Q: The target is 3-oxoacyl-[acyl-carrier-protein] reductase, with this sequence: MAFGVTQPEFSEGCAVVFGGSGGLGRASAGLMAERGSNIVVTYRSRSADAESLVEELRKLGRKASAIACDVTDRKAVEAVFKHAVETYKRVHTIVSAGGLVFDTGPLAEFKEESFRGVIETDVYGFYNIVQVGVPVLREGKGGSFVALVTSALATEEAAHGIRANAVGPGVINAGMVETMMETPTRALLEGATAVTPLKRWGEAAEIAEAVAFLASSKASYITGQILMVDGGLAA

The starting design is a minibinder of 77 residues: SDFERRSREAFNALYDELVALFADPEFMRIMAEGSKHSMEVLIDSVKKLAQPYKELLTVSDVVQAFWLAILYVLTSQ

In silico complex, binder last:
């Protein structure tokens, strides 16, 4: 006798992972593929990383594709979804994993150039993904939208069988953190461990578990939620 | 705390203004273009609408208010 959700973990079709060639996006795509999903990943410039991932996923017996996409280019986003539908017939999940920004205090103290960059990727790019992608989920009779954010916020729209949730990572030992260790923010990142209740960085796999869960049918009654996976940092 | 209350009120005000922005037919016509112009108009709108709350909200708060407004408007159609 089964006591849990009896639906397949992932529906027919694919998951589209924006920013999926490295870091948390790569970890999320990998885990969803291990658990039965076909995968489309996007990358901005690092094609070798993206093709490496696709090869790994195909060894798992999954169909996978990698597509270059600048999310600030609406037509590039449209091309990703056109490919996904033509190749995999349906999109069941969208993961937005690009453009993570660490909170550095009030808006009044944020540098203009940095602010513009954040808005381009995290607002306009996100708008493009939602504008193009949500209708595709709707045409597939529902699905899951998961956003990776630097801090948490709830969203809800269930009228069309679409669940939308966010994961808020803390300081994670992944490609993003490793890149930042080579920047002026290194001391800030190391100091964050001291104030994190669990007293360590998280692992990319720990974020990927939350993404895979929220994308899956196991989260069928969860929408409009932000799941902080941050070792208590935001608490 | 009083700061936390004021920050929450600022966030809700910004969110309401963003929902209203997405109700503006001219703004939405520009956004439908999906062009560099669309991006510049969005950036300028974000800066203008967030300015009154610059001491109360973080960049992350502004992004999240937009996310909520975007999801609300575009998934309600």

A: All structures and binding outcomes here are computed predictions, not laboratory measurements.

Q: What does F66A, in the binder's fourth helix, do?

A: Predicted binding is improved, and this variant becomes the template, the design on which further changes are made and against which they are judged. Phe66 rests against the target's Val123, and the much smaller alanine still reaches it. Elsewhere, binder Leu42 gains contact with target Tyr127, binder Tyr15 meets target Thr155, and binder Asp44 forms a salt bridge with target Arg116, while the fourth helix loses contacts with target Ala152, Leu153 and Ala154. The ring may be too bulky here, so that removing it lets the helices settle differently.

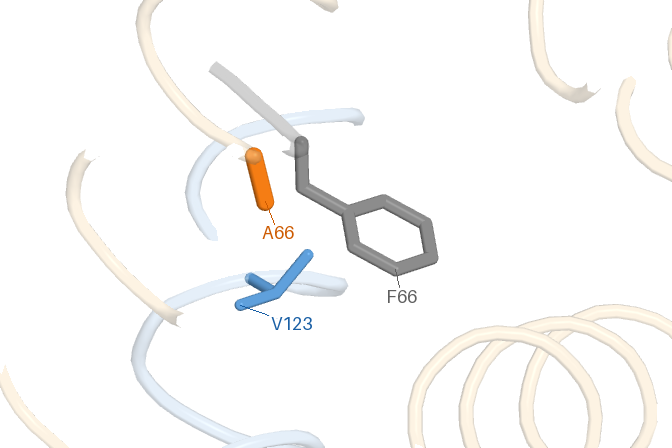
The F66A change beside target Val123, with the old side chain in gray, the new one in orange and the target in blue. Each close-up shows one of several predicted models, with close polar atoms joined by dashes; a bond that most other predictions lack is treated as absent in the text.

Q: What about T58N, in the loop before the fourth helix?

A: It leaves predicted binding unchanged, so the template keeps threonine. Thr58 lies against Thr104 and Gly105 in a target loop, and asparagine retains only the Gly105 contact. Binder Tyr72 also picks up target Glu156. Either small polar side chain seems acceptable at position 58.

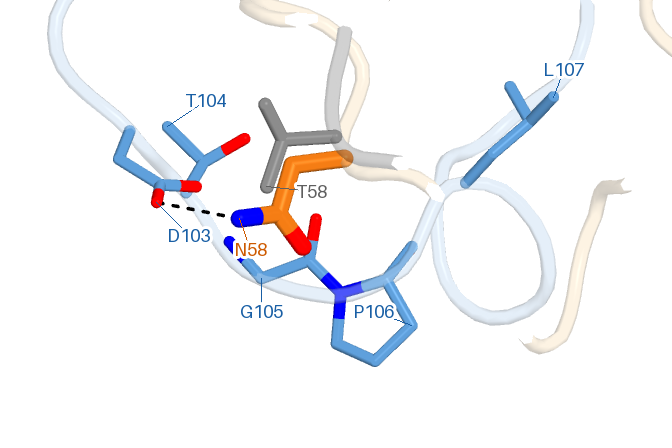
T58N beside the target loop from Asp103 to Leu107.

Q: How does E40F, in the third helix, fare?

A: Predicted binding is about the same, and Glu40 stays. The glutamate forms a salt bridge with target Arg116, which phenylalanine only grazes, and the contact between binder Tyr15 and target Thr155 also goes. Losing the charge pair has no evident cost, which suggests that it contributes little.

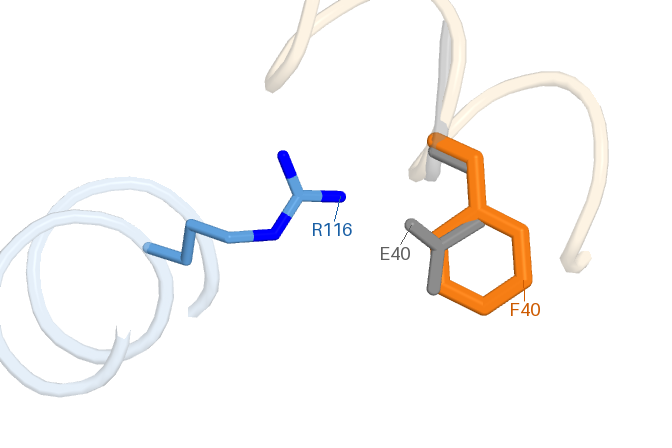
E40F with the target's Arg116.

Q: And Q64D, in the fourth helix?

A: This change improves predicted binding, and the template now carries F66A/Q64D. In the previous template, Gln64 leans on target Val149 and Ser151 without a hydrogen bond. Aspartate touches both as well as Thr150, and it hydrogen bonds to the backbone of Thr150 and Ser151 and to the Thr150 side chain. A short carboxylate is well suited to accepting bonds from a loop's amide and hydroxyl groups, which probably explains the gain. Binder Phe11 and Leu68 also meet target Ala154, while binder Tyr15 and Thr75 lose target Thr155 and Val134, respectively.

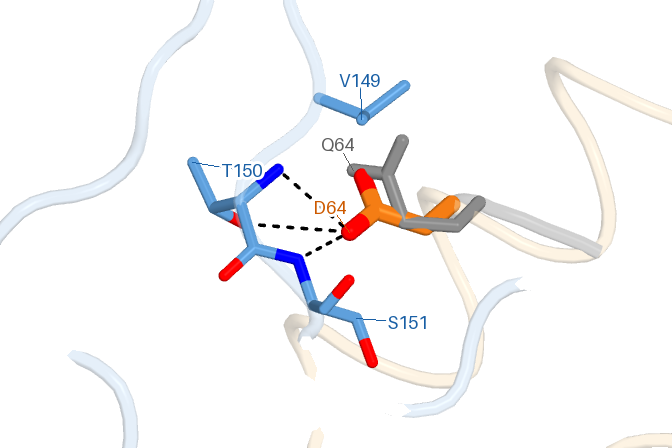
Q64D next to target Val149, Thr150 and Ser151.

Q: What happens with V59I, at the start of that helix?

A: There is no real difference in predicted binding, so valine remains. Val59 sits against target Phe110 and Val118. Isoleucine keeps both and extends to Asp103, Leu107 and Phe115, while binder Glu40 pairs with target Arg116 and binder Thr58 meets target Thr104. This largely hydrophobic patch appears to have room for another methyl group, but the contacts do not explain why filling it brings no benefit.

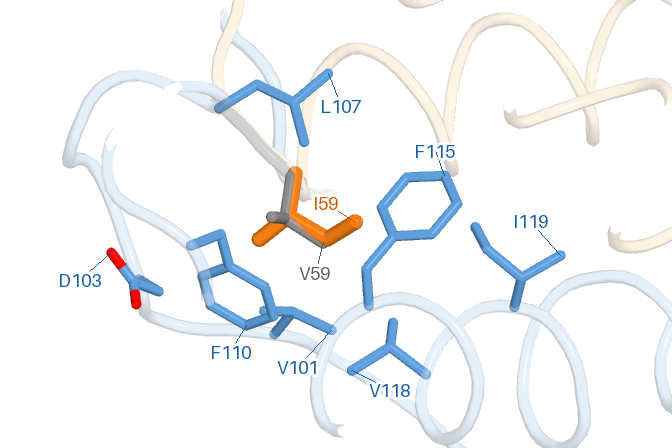
V59I among target residues including Leu107, Phe110, Phe115 and Val118.

Q: K47R exchanges one positive residue for another in the third helix. What follows?

A: Predicted binding holds level, and the template keeps Lys47. Both side chains form a salt bridge with target Glu112 and lie along Phe115. In the variant, binder Glu40 also pairs with target Arg116. Lysine and arginine each offer a hydrocarbon stem and a charged tip, so they plausibly do the same job.

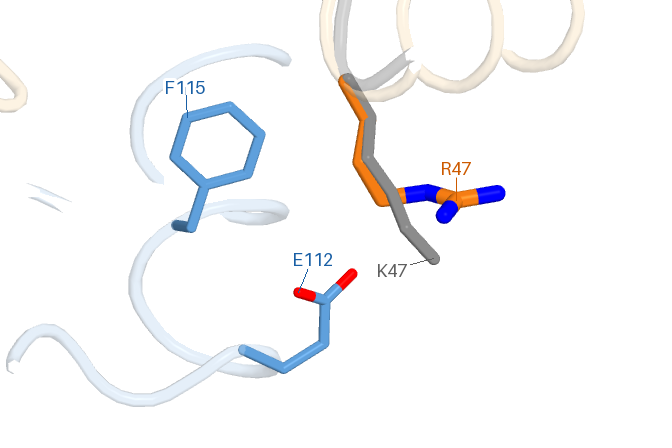
K47R with target Glu112 and Phe115.

Q: What is the effect of F27L, in the second helix?

A: The variant matches the template in predicted binding and is not carried forward. Phe27 only brushes target Tyr127, and leucine has no consistent contact with the target. Binder Phe22 meanwhile settles against that tyrosine. Position 27 looks peripheral, with little to lose from a smaller hydrophobic residue.

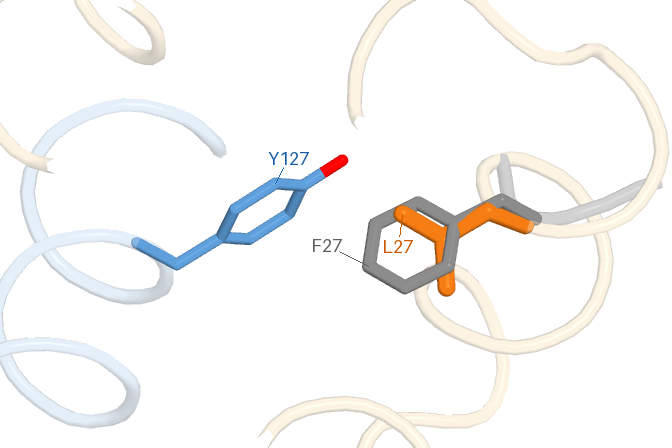
F27L and the target's Tyr127.

Q: How about M39L, in the third helix?

A: Predicted binding is essentially unchanged, so Met39 stays. Leucine meets the same target residues as methionine, Glu120 and Tyr124, and the site seems to accept a branched chain as readily as a flexible one. Nearby, binder Leu42 loses target Tyr127 and binder Ile43 loses target Glu120, without an apparent penalty.

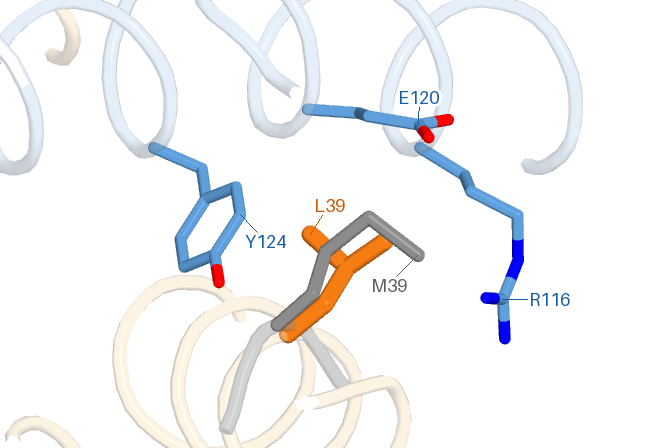
M39L near target Arg116, Glu120 and Tyr124.

Q: What does F22M do in the first helix?

A: It has no appreciable effect on predicted binding, and phenylalanine is retained. In the template, Phe22 makes only glancing contact with target Tyr127. Methionine lies more fully against that ring, but binder Leu42 loses its own contact with it. One contact may simply be replacing the other.

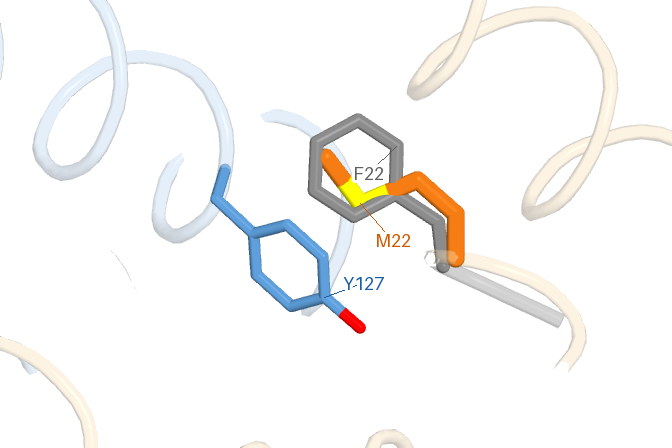
F22M beside target Tyr127.

Q: And K54V, in the loop between the third and fourth helices?

A: Predicted binding stays where it is, and the template keeps Lys54. Both lysine and valine touch target Leu107 and Ala108, and both make a backbone-to-backbone hydrogen bond with Ala108. That bond does not use the side chain, which may be why such different residues serve equally. Farther away, binder Tyr72 gains contact with target His160.

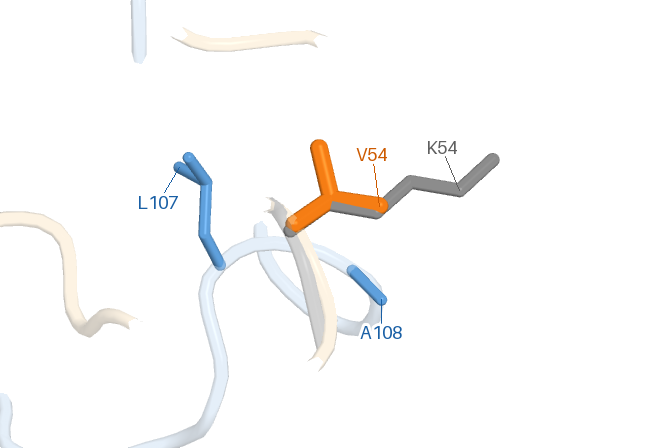
K54V alongside target Leu107 and Ala108.

Q: What comes of Y15N, in the first helix?

A: Predicted binding is unchanged, so Tyr15 remains. In this template the tyrosine only skims target Glu157, and asparagine does the same, with no contacts shifting elsewhere. The aromatic ring appears to add little to the interface.

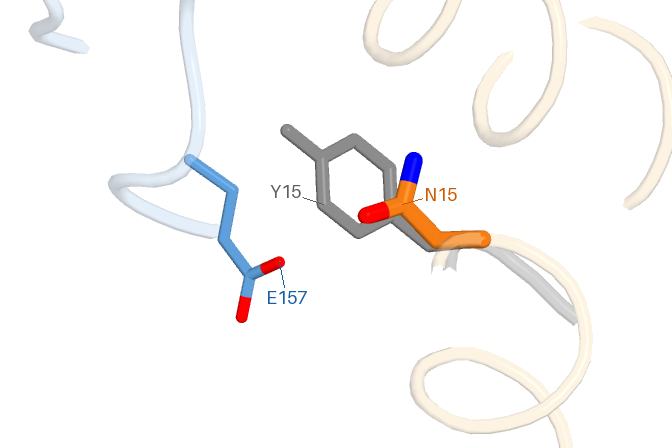
Y15N with the target's Glu157.

Q: E55D shortens an acidic side chain in the loop after the third helix. How does it compare?

A: The two are about equal in predicted binding, and Glu55 is kept. Glutamate is just within reach of target Ala108, while aspartate lightly touches both Pro106 and Ala108. Neither forms a salt bridge or hydrogen bond with the target, so the length probably matters little.

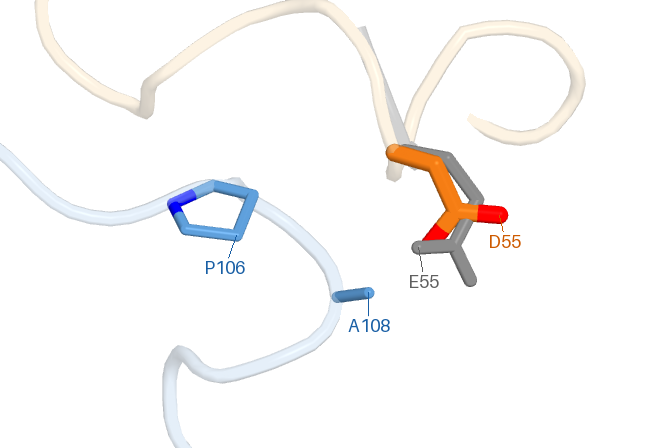
E55D near target Pro106 and Ala108.

Q: What about Y72A, in the fourth helix?

A: Removing the ring leaves predicted binding much as before, and the template retains Tyr72. The tyrosine rests on target Ala158, which alanine scarcely reaches, and binder Leu68 gains contact with target Glu157. Either the ring's contact is worth little or the new one offsets its loss.

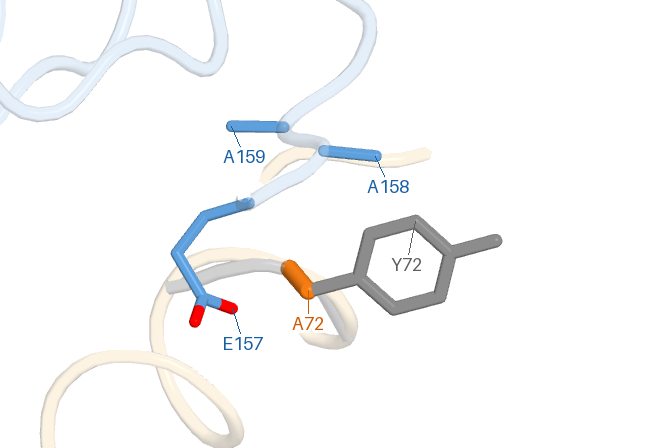
Y72A beside target Glu157, Ala158 and Ala159.

Q: How does I43Y, in the third helix, turn out?

A: Predicted binding is neither improved nor reduced, so Ile43 stays. Isoleucine lies against Arg116, Ile119 and Glu120 on a target helix. Tyrosine keeps the first two, trades Glu120 for Phe115 and hydrogen bonds to Glu112. Binder Lys47 loses its close packing with that glutamate, while binder Ser38 gains target Tyr124. The larger residue seems to redistribute contacts without a net advantage.

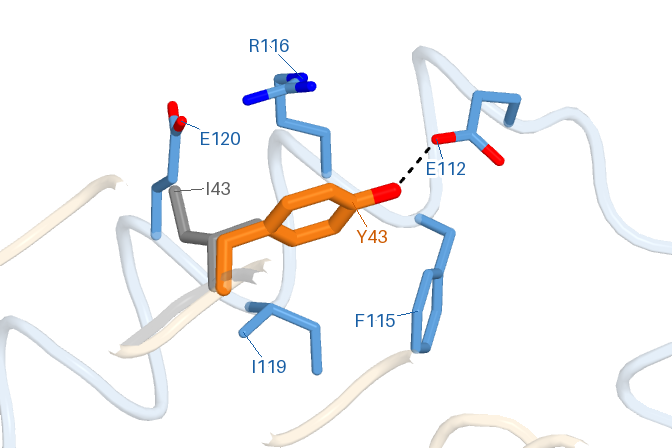
I43Y with target Glu112, Phe115, Arg116, Ile119 and Glu120.

Q: F11Y adds a hydroxyl group in the first helix. What does that do?

A: No clear shift appears in predicted binding, and Phe11 remains. Both rings contact Leu153 and Ala154 in a target loop. The hydroxyl makes no hydrogen bond to the target, so the shared ring presumably supplies whatever this position contributes.

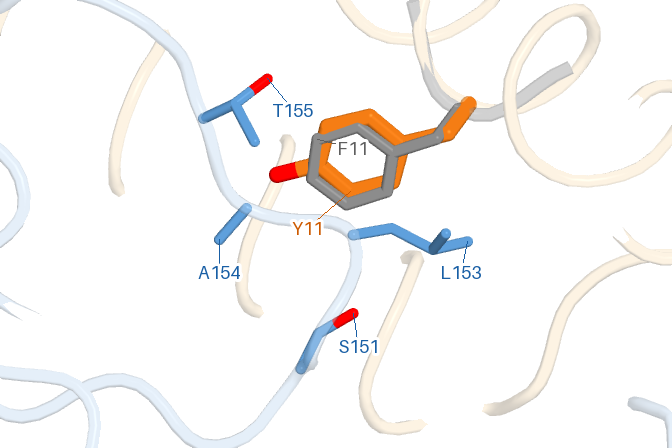
F11Y near target Ser151, Leu153, Ala154 and Thr155.

Q: And Q77M, at the binder's C-terminus?

A: This variant's predicted binding is on a par with the template's, and the change is not kept. Gln77 has a backbone hydrogen bond to target Arg138, whereas methionine makes only faint contact with it. Binder Leu74 and Thr75 also bond to that arginine through their backbones, which may make the terminal bond dispensable.

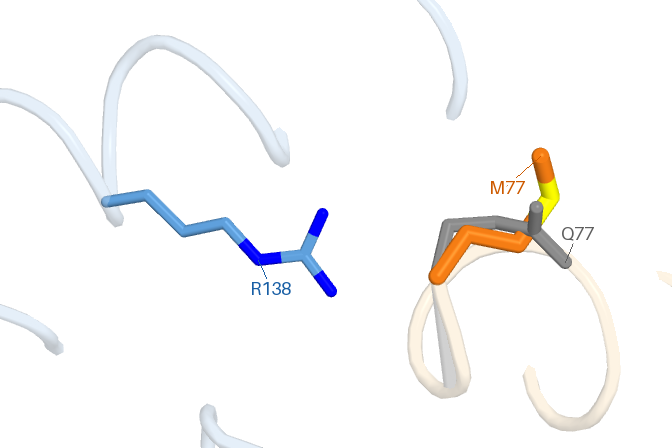
Q77M and the target's Arg138.

Q: Which design comes out best overall?

A: It is F66A/Q64D. Its predicted binding is greatly improved over the starting design, and its interface is modelled with confidence. Its sequence is: SDFERRSREAFNALYDELVALFADPEFMRIMAEGSKHSMEVLIDSVKKLAQPYKELLTVSDVVDAAWLAILYVLTSQ

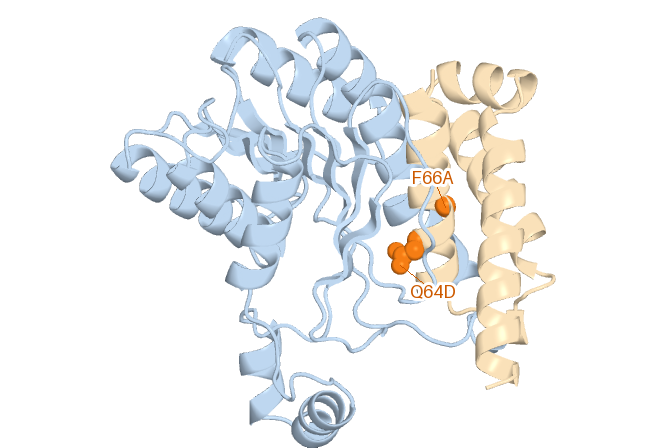
The whole complex, with the target in pale blue, the binder in pale orange and the side chains of F66A/Q64D as orange spheres.

Q: What does this target want from a binder?

A: The predictions favor a small side chain at binder position 66, facing target Val123, and aspartate at position 64, where it can hydrogen bond to the target loop at Thr150 and Ser151. Each change improves predicted binding in its own step, though Asp64 is only seen together with Ala66.

Around them, the modelled interface is largely hydrophobic. Binder Leu42, Val46, Val63, Trp67, Ile70, Leu71 and Leu74 cover the target's helical surface at Ile119, Val123, Phe126, Tyr127 and Val130. Binder backbone groups add hydrogen bonds, from Met31 to target Arg74, from Lys54 and Leu57 to target Ala108 and Leu107, and from the C-terminal end to target Arg138. Most of these positions are never varied, so their importance is inferred from contacts alone.

Other positions allow a choice: valine or isoleucine at 59, methionine or leucine at 39, isoleucine or tyrosine at 43, lysine or arginine at 47, and phenylalanine or tyrosine at 11. The predictions favor avoiding a bulky ring at 66 and the longer, neutral glutamine at 64, and they give no reason to enlarge a side chain merely because it would touch more of the target.